The target is archaeal eL30, a protein of the large ribosomal subunit.

Target sequence: MDMDRALKIAMRTGKVLLGAKEAIKSIKRGQAKVVVVASNCPSWIKEKLEGVKVIEYDGLNTELGPACGKPFAVSVLTIVDPGESGLVKGKEG

Starting nanobody (VHH) sequence: QVQLVESGGGPVEAGGSLRLSCAASGRTSSIDAMAWFRQAPGKEREFLSVLVEDLNFTSIADSVKGRFTMSRDPAKITVYLQMNGLKPEDTAVYYCAAYRRSRYLRYTSASQYDDWGQGTQVTVSS

Backbone model:
Amino acid sequence: MDMDRALKIAMRTGKVLLGAKEAIKSIKRGQAKVVVVASNCPSWIKEKLEGVKVIEYDGLNTELGPACGKPFAVSVLTIVDPGESGLVKGKEG
Amino acid sequence: QVQLVESGGGPVEAGGSLRLSCAASGRTSSIDAMAWFRQAPGKEREFLSVLVEDLNFTSIADSVKGRFTMSRDPAKITVYLQMNGLKPEDTAVYYCAAYRRSRYLRYTSASQYDDWGQGTQVTVSS
Repeated sequence: MDMDRALKIAMRTGKVLLGAKEAIKSIKRGQAKVVVVASNCPSWIKEKLEGVKVIEYDGLNTELGPACGKPFAVSVLTIVDPGESGLVKGKEG
Repeated sequence: QVQLVESGGGPVEAGGSLRLSCAASGRTSSIDAMAWFRQAPGKEREFLSVLVEDLNFTSIADSVKGRFTMSRDPAKITVYLQMNGLKPEDTAVYYCAAYRRSRYLRYTSASQYDDWGQGTQVTVSS
């Protein structure tokens, strides 16, 4: 399953947060499973994404938005619940 | 220490197919992502595809999208690159690379990968 399709499934069937503020909050709350950033995400934002796995999407924010099914640019998104996407393997238990 | 061994390369006629394998051994629990790159003579290594172990997805370079597919054997730390519709310009040494535990993955950058296989030659004749 490619990344774009998986992101769209996660948006529809799971819980995905958009934006840097939401990402930082979800990390502090221990809810973030993985954060995805656009290739042009500002470095000062990336420096604040500590304590979670970060994946740099191979595309600009103008590409990441449509990749997750949004008509606007997205610099940061956070997977809290992958839903049916398979994006994050579940923990045992 | 992670050891990577590529196989499945060789000569192939244009339009043909090959399936490359990369078997990982050693401290494989530390692997966060495995990727395929290639290097044609006189060129820099080119990103082809990645599979992230914690995320069940692949990303594939536009230059080979629709022709190459990356997959894995869930029972083993083995990844595959299925290459279809091969062209003479696909001639290169194909490398498997592993990215060990890190909080930040820039998967298209070769410099980010910790471990590399020896490479397997793919030669596509017309």

The site spans the target's Val54–Glu56 strand and flanking loops, its N-terminus around Met3, and the loop containing Leu87. Numbering runs sequentially along each chain rather than following an antibody scheme. All structures here are modeled, so read every effect on binding as a prediction. Each step is compared with the working design, the best so far, and only improvements are kept.

## Step 1: Position 103

Problem: What does R103I do in CDR3?

Solution: It is predicted to diminish binding. Binder Arg103 packs against and forms a salt bridge with target Glu50, while its backbone hydrogen-bonds to target Val54. The variant cannot be placed reliably. A short, nonpolar isoleucine probably suits this polar spot poorly.

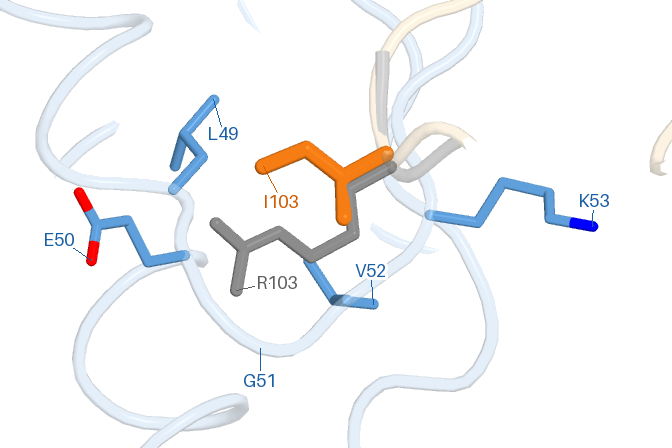
R103I near target Glu50 and Val52, with the old side chain gray, the new one orange and target residues blue. Dashes in these pictures mark polar contacts in a single prediction; only those that persist from model to model count as bonds in the text.

## Step 2: Position 55

Problem: How does L55M in CDR2 fare?

Solution: Predicted affinity is higher, and L55M enters the working design. Leucine touches target Val34, Ile55, Leu87 and Val88; methionine keeps only Ile55 and Leu87, and binder Phe57 loses target Leu87. A flexible side chain may fit more comfortably, but the contacts do not explain the gain.

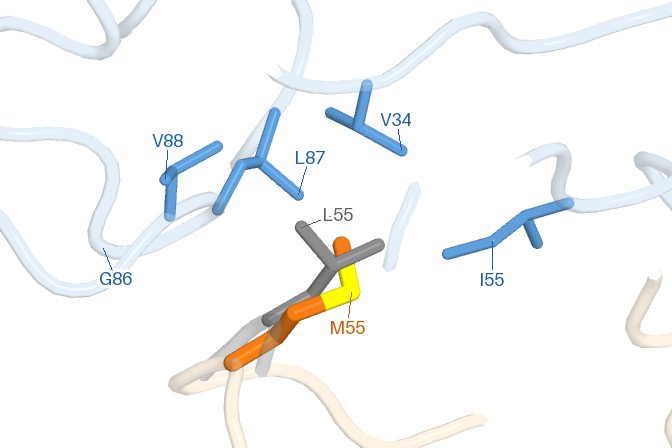
L55M among target Val34, Ile55, Leu87 and Val88.

## Step 3: Positions 58 and 103

Problem: What follows from T58A+R103G, in CDR2 and CDR3?

Solution: The pair is predicted to be harmful. Binder Thr58 makes a backbone hydrogen bond to target Met1. In the working design, binder Arg103 packs on target Val52 and bonds to the backbones of Leu49 and Val54. Trimming both leaves the binding mode uncertain, with neither mutation individually to blame.

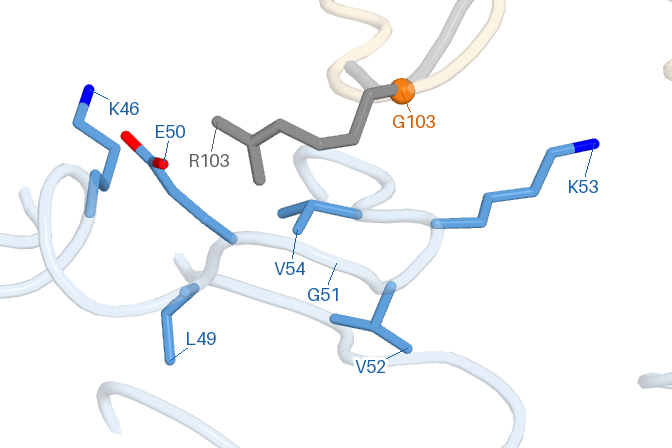
R103G beside target Leu49, Val52 and Val54.

## Step 4: Position 108

Problem: How does the target receive T108W in CDR3?

Solution: The variant is a poorer predicted binder. Threonine rests on target Asp58; tryptophan also packs on Glu56 and bonds to its backbone, and binder Lys65 gains a salt bridge to target Asp2. However, binder Thr58 loses its bond to target Met1, and binder Tyr107 leaves target Asp58. The large ring may shift the interface at a net cost.

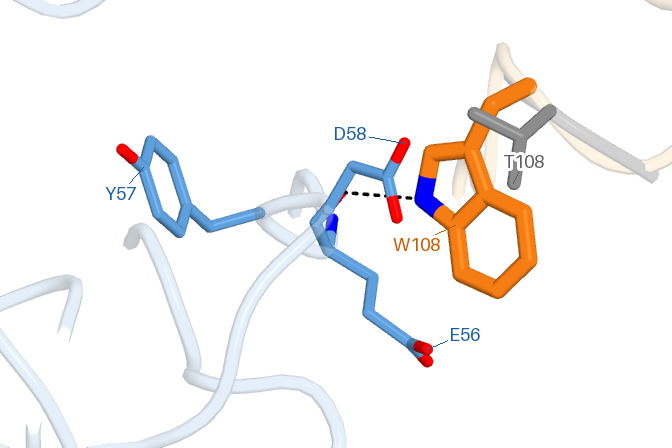
T108W beside target Glu56 and Asp58.

## Step 5: Position 58

Problem: What about T58V, which swaps a hydroxyl for a methyl?

Solution: The variant is predicted to bind worse. Binder Thr58's backbone bond to target Met1 gives way to a glancing contact. Valine has the same backbone groups, so the hydroxyl may help position this part of CDR2.

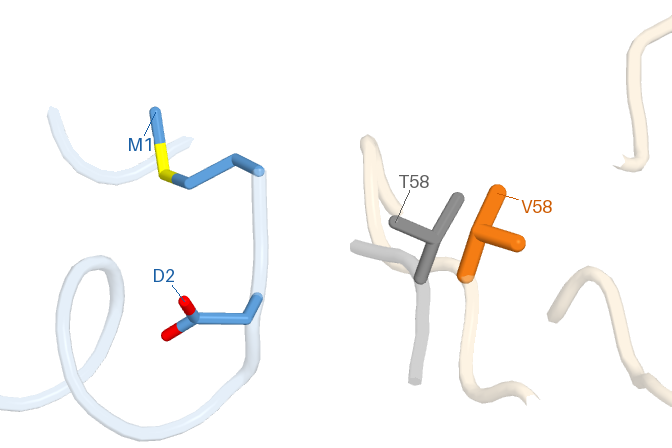
T58V next to target Met1 and Asp2.

## Step 6: Position 53

Problem: Does E53M in CDR2 matter?

Solution: Predicted affinity is lower. Binder Glu53 only brushes target Lys89, and methionine makes no lasting contact, although binder Phe57 regains target Leu87. Losing a negative charge near lysine might contribute, but the contacts offer little explanation.

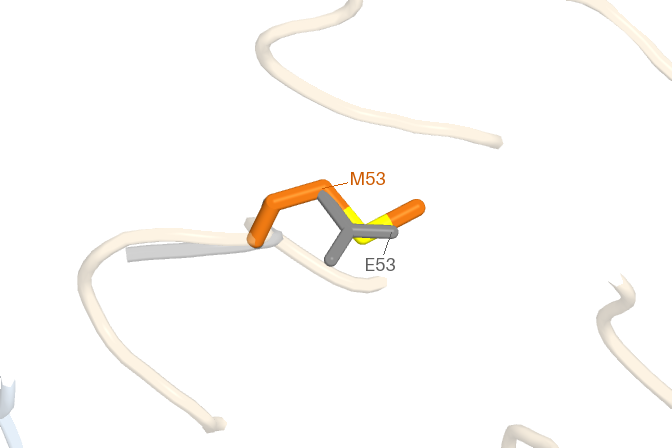
E53M, with no target residue close enough to draw.

## Step 7: Positions 56 and 106

Problem: What happens with N56H+R106W, in CDR2 and CDR3?

Solution: Together they are predicted to diminish binding sharply. Binder Asn56 packs on target Gly86 and bonds to it backbone to backbone, while binder Arg106 lies against target Glu56. No dependable complex emerges. Either ring could crowd the site, and tryptophan also removes a positive charge beside an acid.

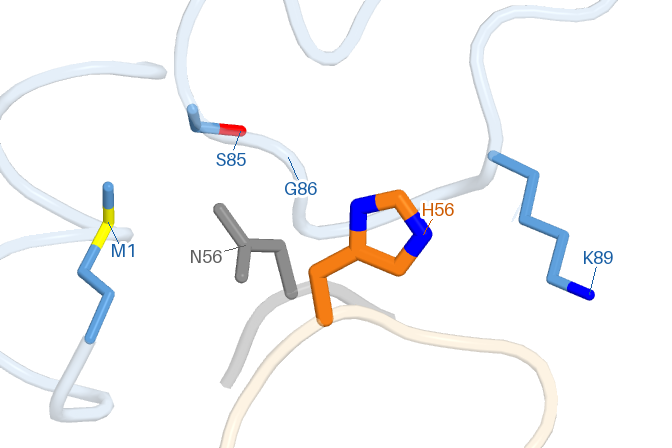
N56H near target Gly86 and Lys89.

## Step 8: Positions 56 and 103

Problem: How does N56F+R103G compare?

Solution: It is a poorer predicted binder. Binder Phe56 trades asparagine's contacts with target Gly86 for packing on Lys89, and binder Asp54 gains packing on target Lys53. Binder Gly103 keeps the backbone bond to target Val54 but loses Leu49 and Val52. Arginine's reach plausibly matters, as in step 1, though the mutation at 56 may share the cost.

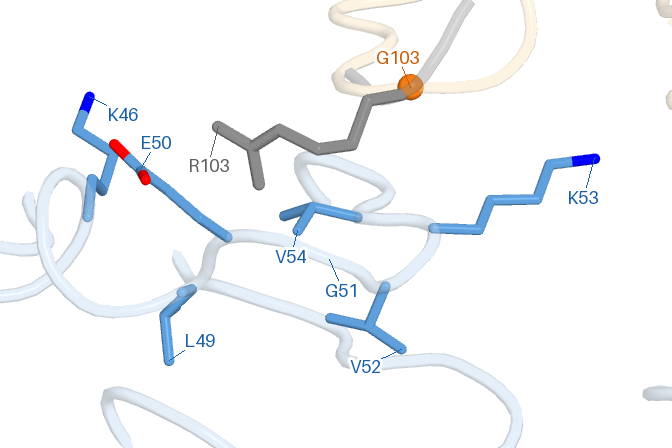
R103G near target Leu49, Val52 and Val54.

## Step 9: Positions 57 and 106

Problem: What comes of F57W+R106F, in CDR2 and CDR3?

Solution: Predicted affinity is much lower. Binder Phe57 packs on target Met3 and binder Arg106 on target Glu56, but the variant has no trustworthy placement. Tryptophan may be too large, or the acid may favor arginine. Both aromatic replacements at 106 come with a second mutation, so the cause stays open.

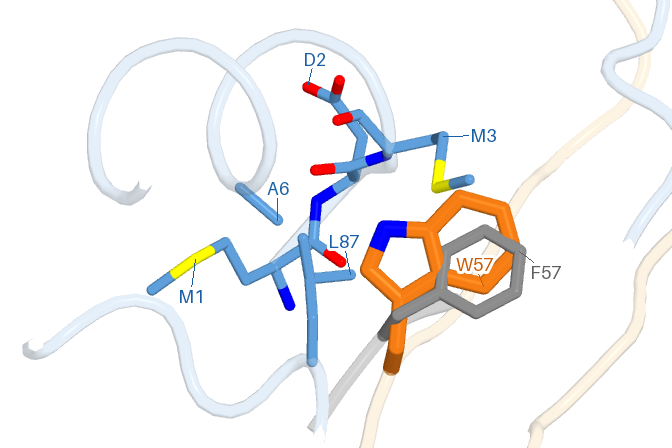
F57W near target Met3 and Leu87, with the variant laid onto the earlier design's pose.

## Step 10: Positions 58 and 104

Problem: What is the effect of T58I+Y104I, in CDR2 and CDR3?

Solution: The combination is predicted to be very harmful. Binder Tyr104 packs against target Val37, Lys46, Val54 and Glu56, and hydrogen-bonds to Glu56; binder Thr58 bonds to target Met1. The variant's position is unresolved. Isoleucine lacks tyrosine's broad ring and either residue's hydroxyl, so both mutations could contribute.

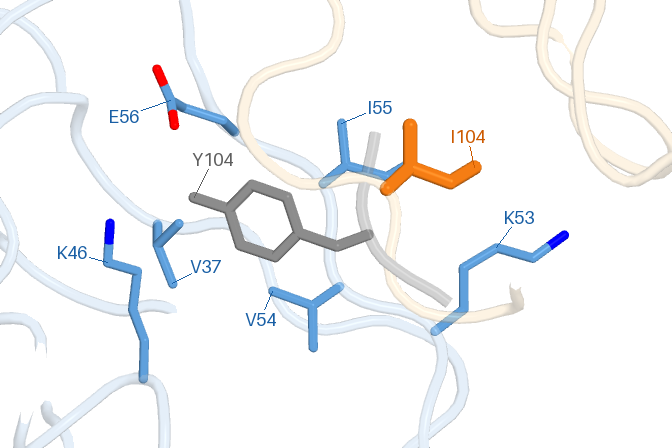
Y104I among target Val37, Lys46, Val54 and Glu56.

## Step 11: Position 99

Problem: What does Y99S change in CDR3?

Solution: It is predicted to boost binding greatly and joins the working design. Neither side chain touches the target consistently. Elsewhere, binder Phe57 regains target Leu87, binder Thr58 adds a backbone bond to target Met3, and binder Ser102 gains a hydrogen bond to target Lys53. Removing the ring may let both loops settle against the site.

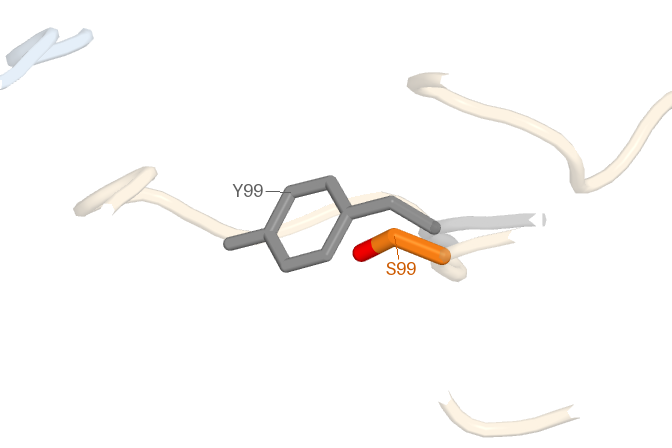
Y99S, with no target residue near enough to show.

## Step 12: Positions 104 and 105

Problem: How does Y104L+L105V fare in CDR3?

Solution: The variant is predicted to bind far worse. Binder Tyr104 covers target Val37, Lys46 and Val54 and bonds to Glu56. Binder Leu105 packs on target Ile55 and pairs its backbone with Val54 and Glu56. No convincing arrangement remains. Losing tyrosine is a suspect shared with step 10, but neither step isolates it.

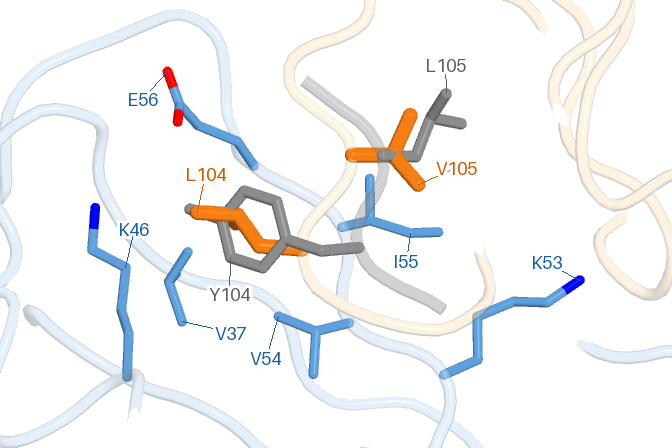
Y104L+L105V along target Val54, Ile55 and Glu56.

## Step 13: Positions 52 and 57

Problem: What does V52I+F57L do in CDR2?

Solution: The pair is predicted to be helpful, and the working design takes both. Binder Ile52 reaches target Ile55, where valine had no stable contact. Binder Leu57 keeps target Met3 and Leu87 and adds Met1. Binder Asn56 gains a backbone bond to target Met1, while binder Asp54 exchanges its backbone bond to target Lys89 for packing. The hydrophobic fit seems closer, though the credit cannot be divided.

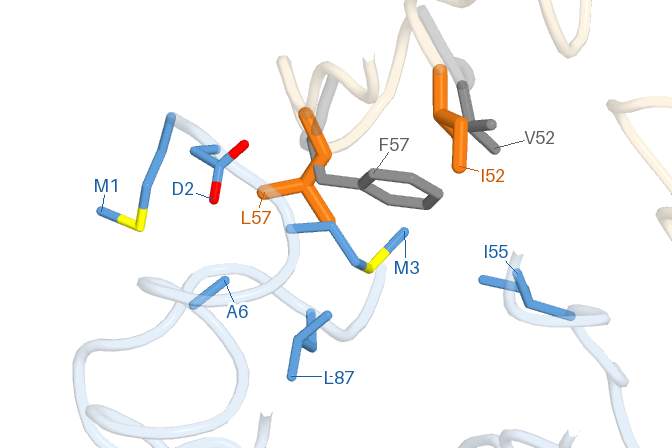
V52I+F57L near target Met1, Met3, Ile55 and Leu87.

## Step 14: Position 105

Problem: What about L105D in CDR3?

Solution: Predicted affinity falls steeply. Binder Leu105 makes backbone bonds to target Val54 and Glu56, whereas the variant cannot be docked with confidence. Aspartate, like valine in step 12, may disturb that pairing; it also brings negative charge near the acidic Glu56.

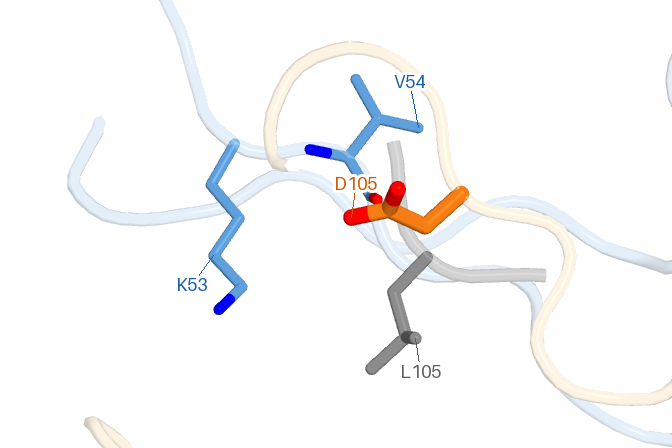
L105D beside target Lys53 and Val54.

## Step 15: Position 57

Problem: How does the target take L57R in CDR2?

Solution: The variant is a much poorer predicted binder. Binder Leu57 nestles among target Met1, Met3 and Leu87, and with arginine the model finds no credible complex. Burying a long, charged side chain among these nonpolar residues is probably costly.

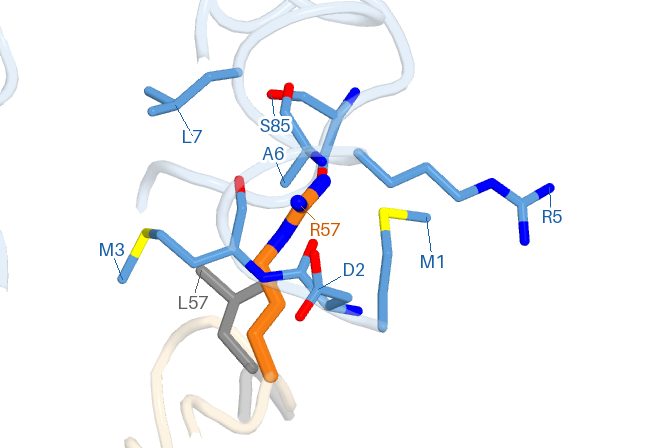
L57R near target Met1, Met3 and Arg5, with the variant overlaid on the earlier design's pose.

## Step 16: Position 52

Problem: What results from I52P in CDR2?

Solution: It is predicted to diminish binding strongly. Proline loses isoleucine's contact with target Ile55. Binder Asn56 and Leu57 lose target Met1, and binder Thr58 loses its bond to target Met3. Binder Asp54 regains bonds to target Lys53 and Lys89, and Asn56 to target Gly86, without compensating. Proline's constrained backbone likely reshapes the loop.

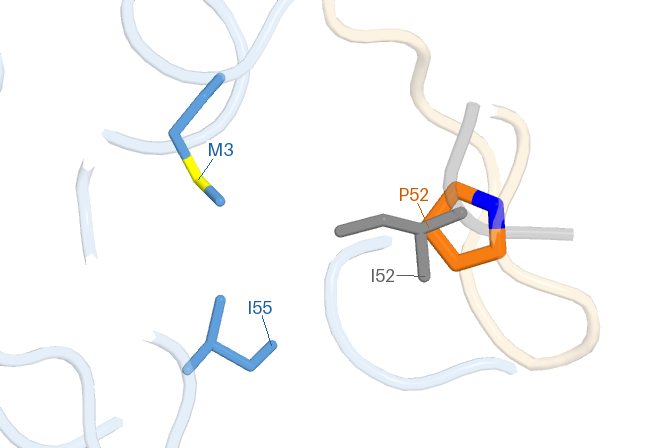
I52P near target Met3 and Ile55.

## Step 17: Position 107

Problem: What does Y107T do in CDR3?

Solution: Predicted affinity is far lower. Binder Tyr107 lies across target Ile55, Tyr57 and Asp58 and bonds to Asp58's backbone. Threonine offers only a bond to the backbone of target Glu56, which binder Arg106 stops packing against. A small polar side chain apparently cannot cover this surface.

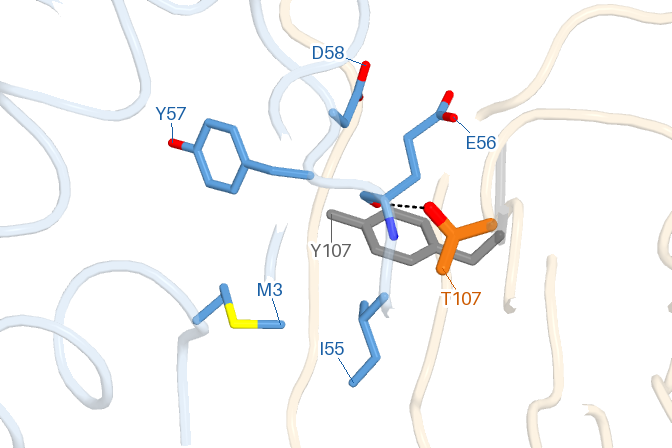
Y107T facing target Ile55, Glu56, Tyr57 and Asp58.

## Step 18: Position 107 again

Problem: How does Y107L compare with the working design?

Solution: It is predicted to bind much worse. Leucine keeps target Ile55 but loses Tyr57 and Asp58. Binder Ser102 loses its bond to target Lys53, and binder Arg106 approaches the like-charged target Lys46. Together with step 17, this suggests that the position needs tyrosine's reach and hydrogen bonding combined.

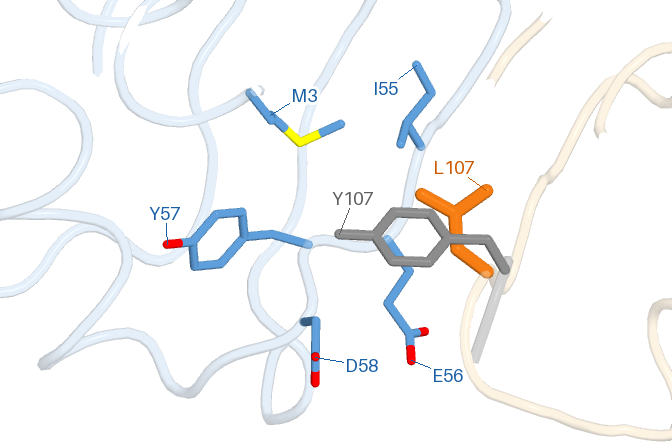
Y107L facing target Ile55, Tyr57 and Asp58.

## The resulting design

The best design carries V52I+L55M+F57L+Y99S. Its modeled interface is confident, and its predicted affinity is far higher than the starting nanobody's.

Final sequence: QVQLVESGGGPVEAGGSLRLSCAASGRTSSIDAMAWFRQAPGKEREFLSVLIEDMNLTSIADSVKGRFTMSRDPAKITVYLQMNGLKPEDTAVYYCAASRRSRYLRYTSASQYDDWGQGTQVTVSS

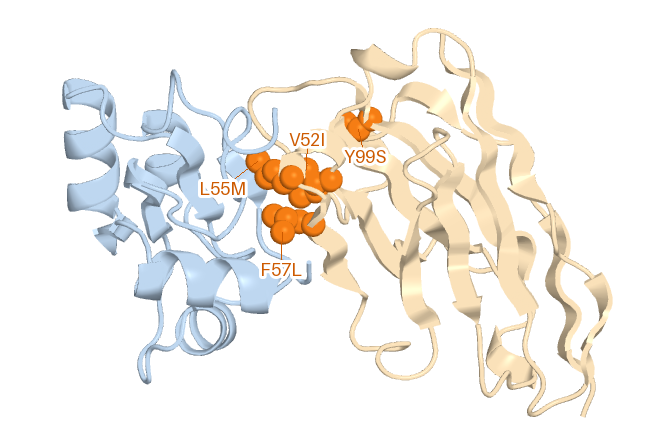
The final complex, with the target pale blue, the binder pale orange and the mutated side chains as orange spheres.

The predictions favor a CDR3 whose backbone pairs with target Val54 and Glu56 through binder Arg103 and Leu105. They favor a long polar side chain at 103 and tyrosine at 107. Tyr104, which covers target Val37 and Lys46, and Arg106, beside target Glu56, also look worth keeping, though neither is tested alone. Behind the interface, serine at 99 is preferred to tyrosine.

In CDR2, the predictions favor medium-sized hydrophobic residues: binder Ile52, Met55 and Leu57 together cover target Met1, Met3, Ile55 and Leu87. Binder Thr58 bonds to the target's N-terminal backbone, and binder Glu53 is preferred to methionine. The models argue against arginine at 57, aspartate at 105, proline at 52, tryptophan at 108, and nonpolar replacements for Thr58 or Arg103.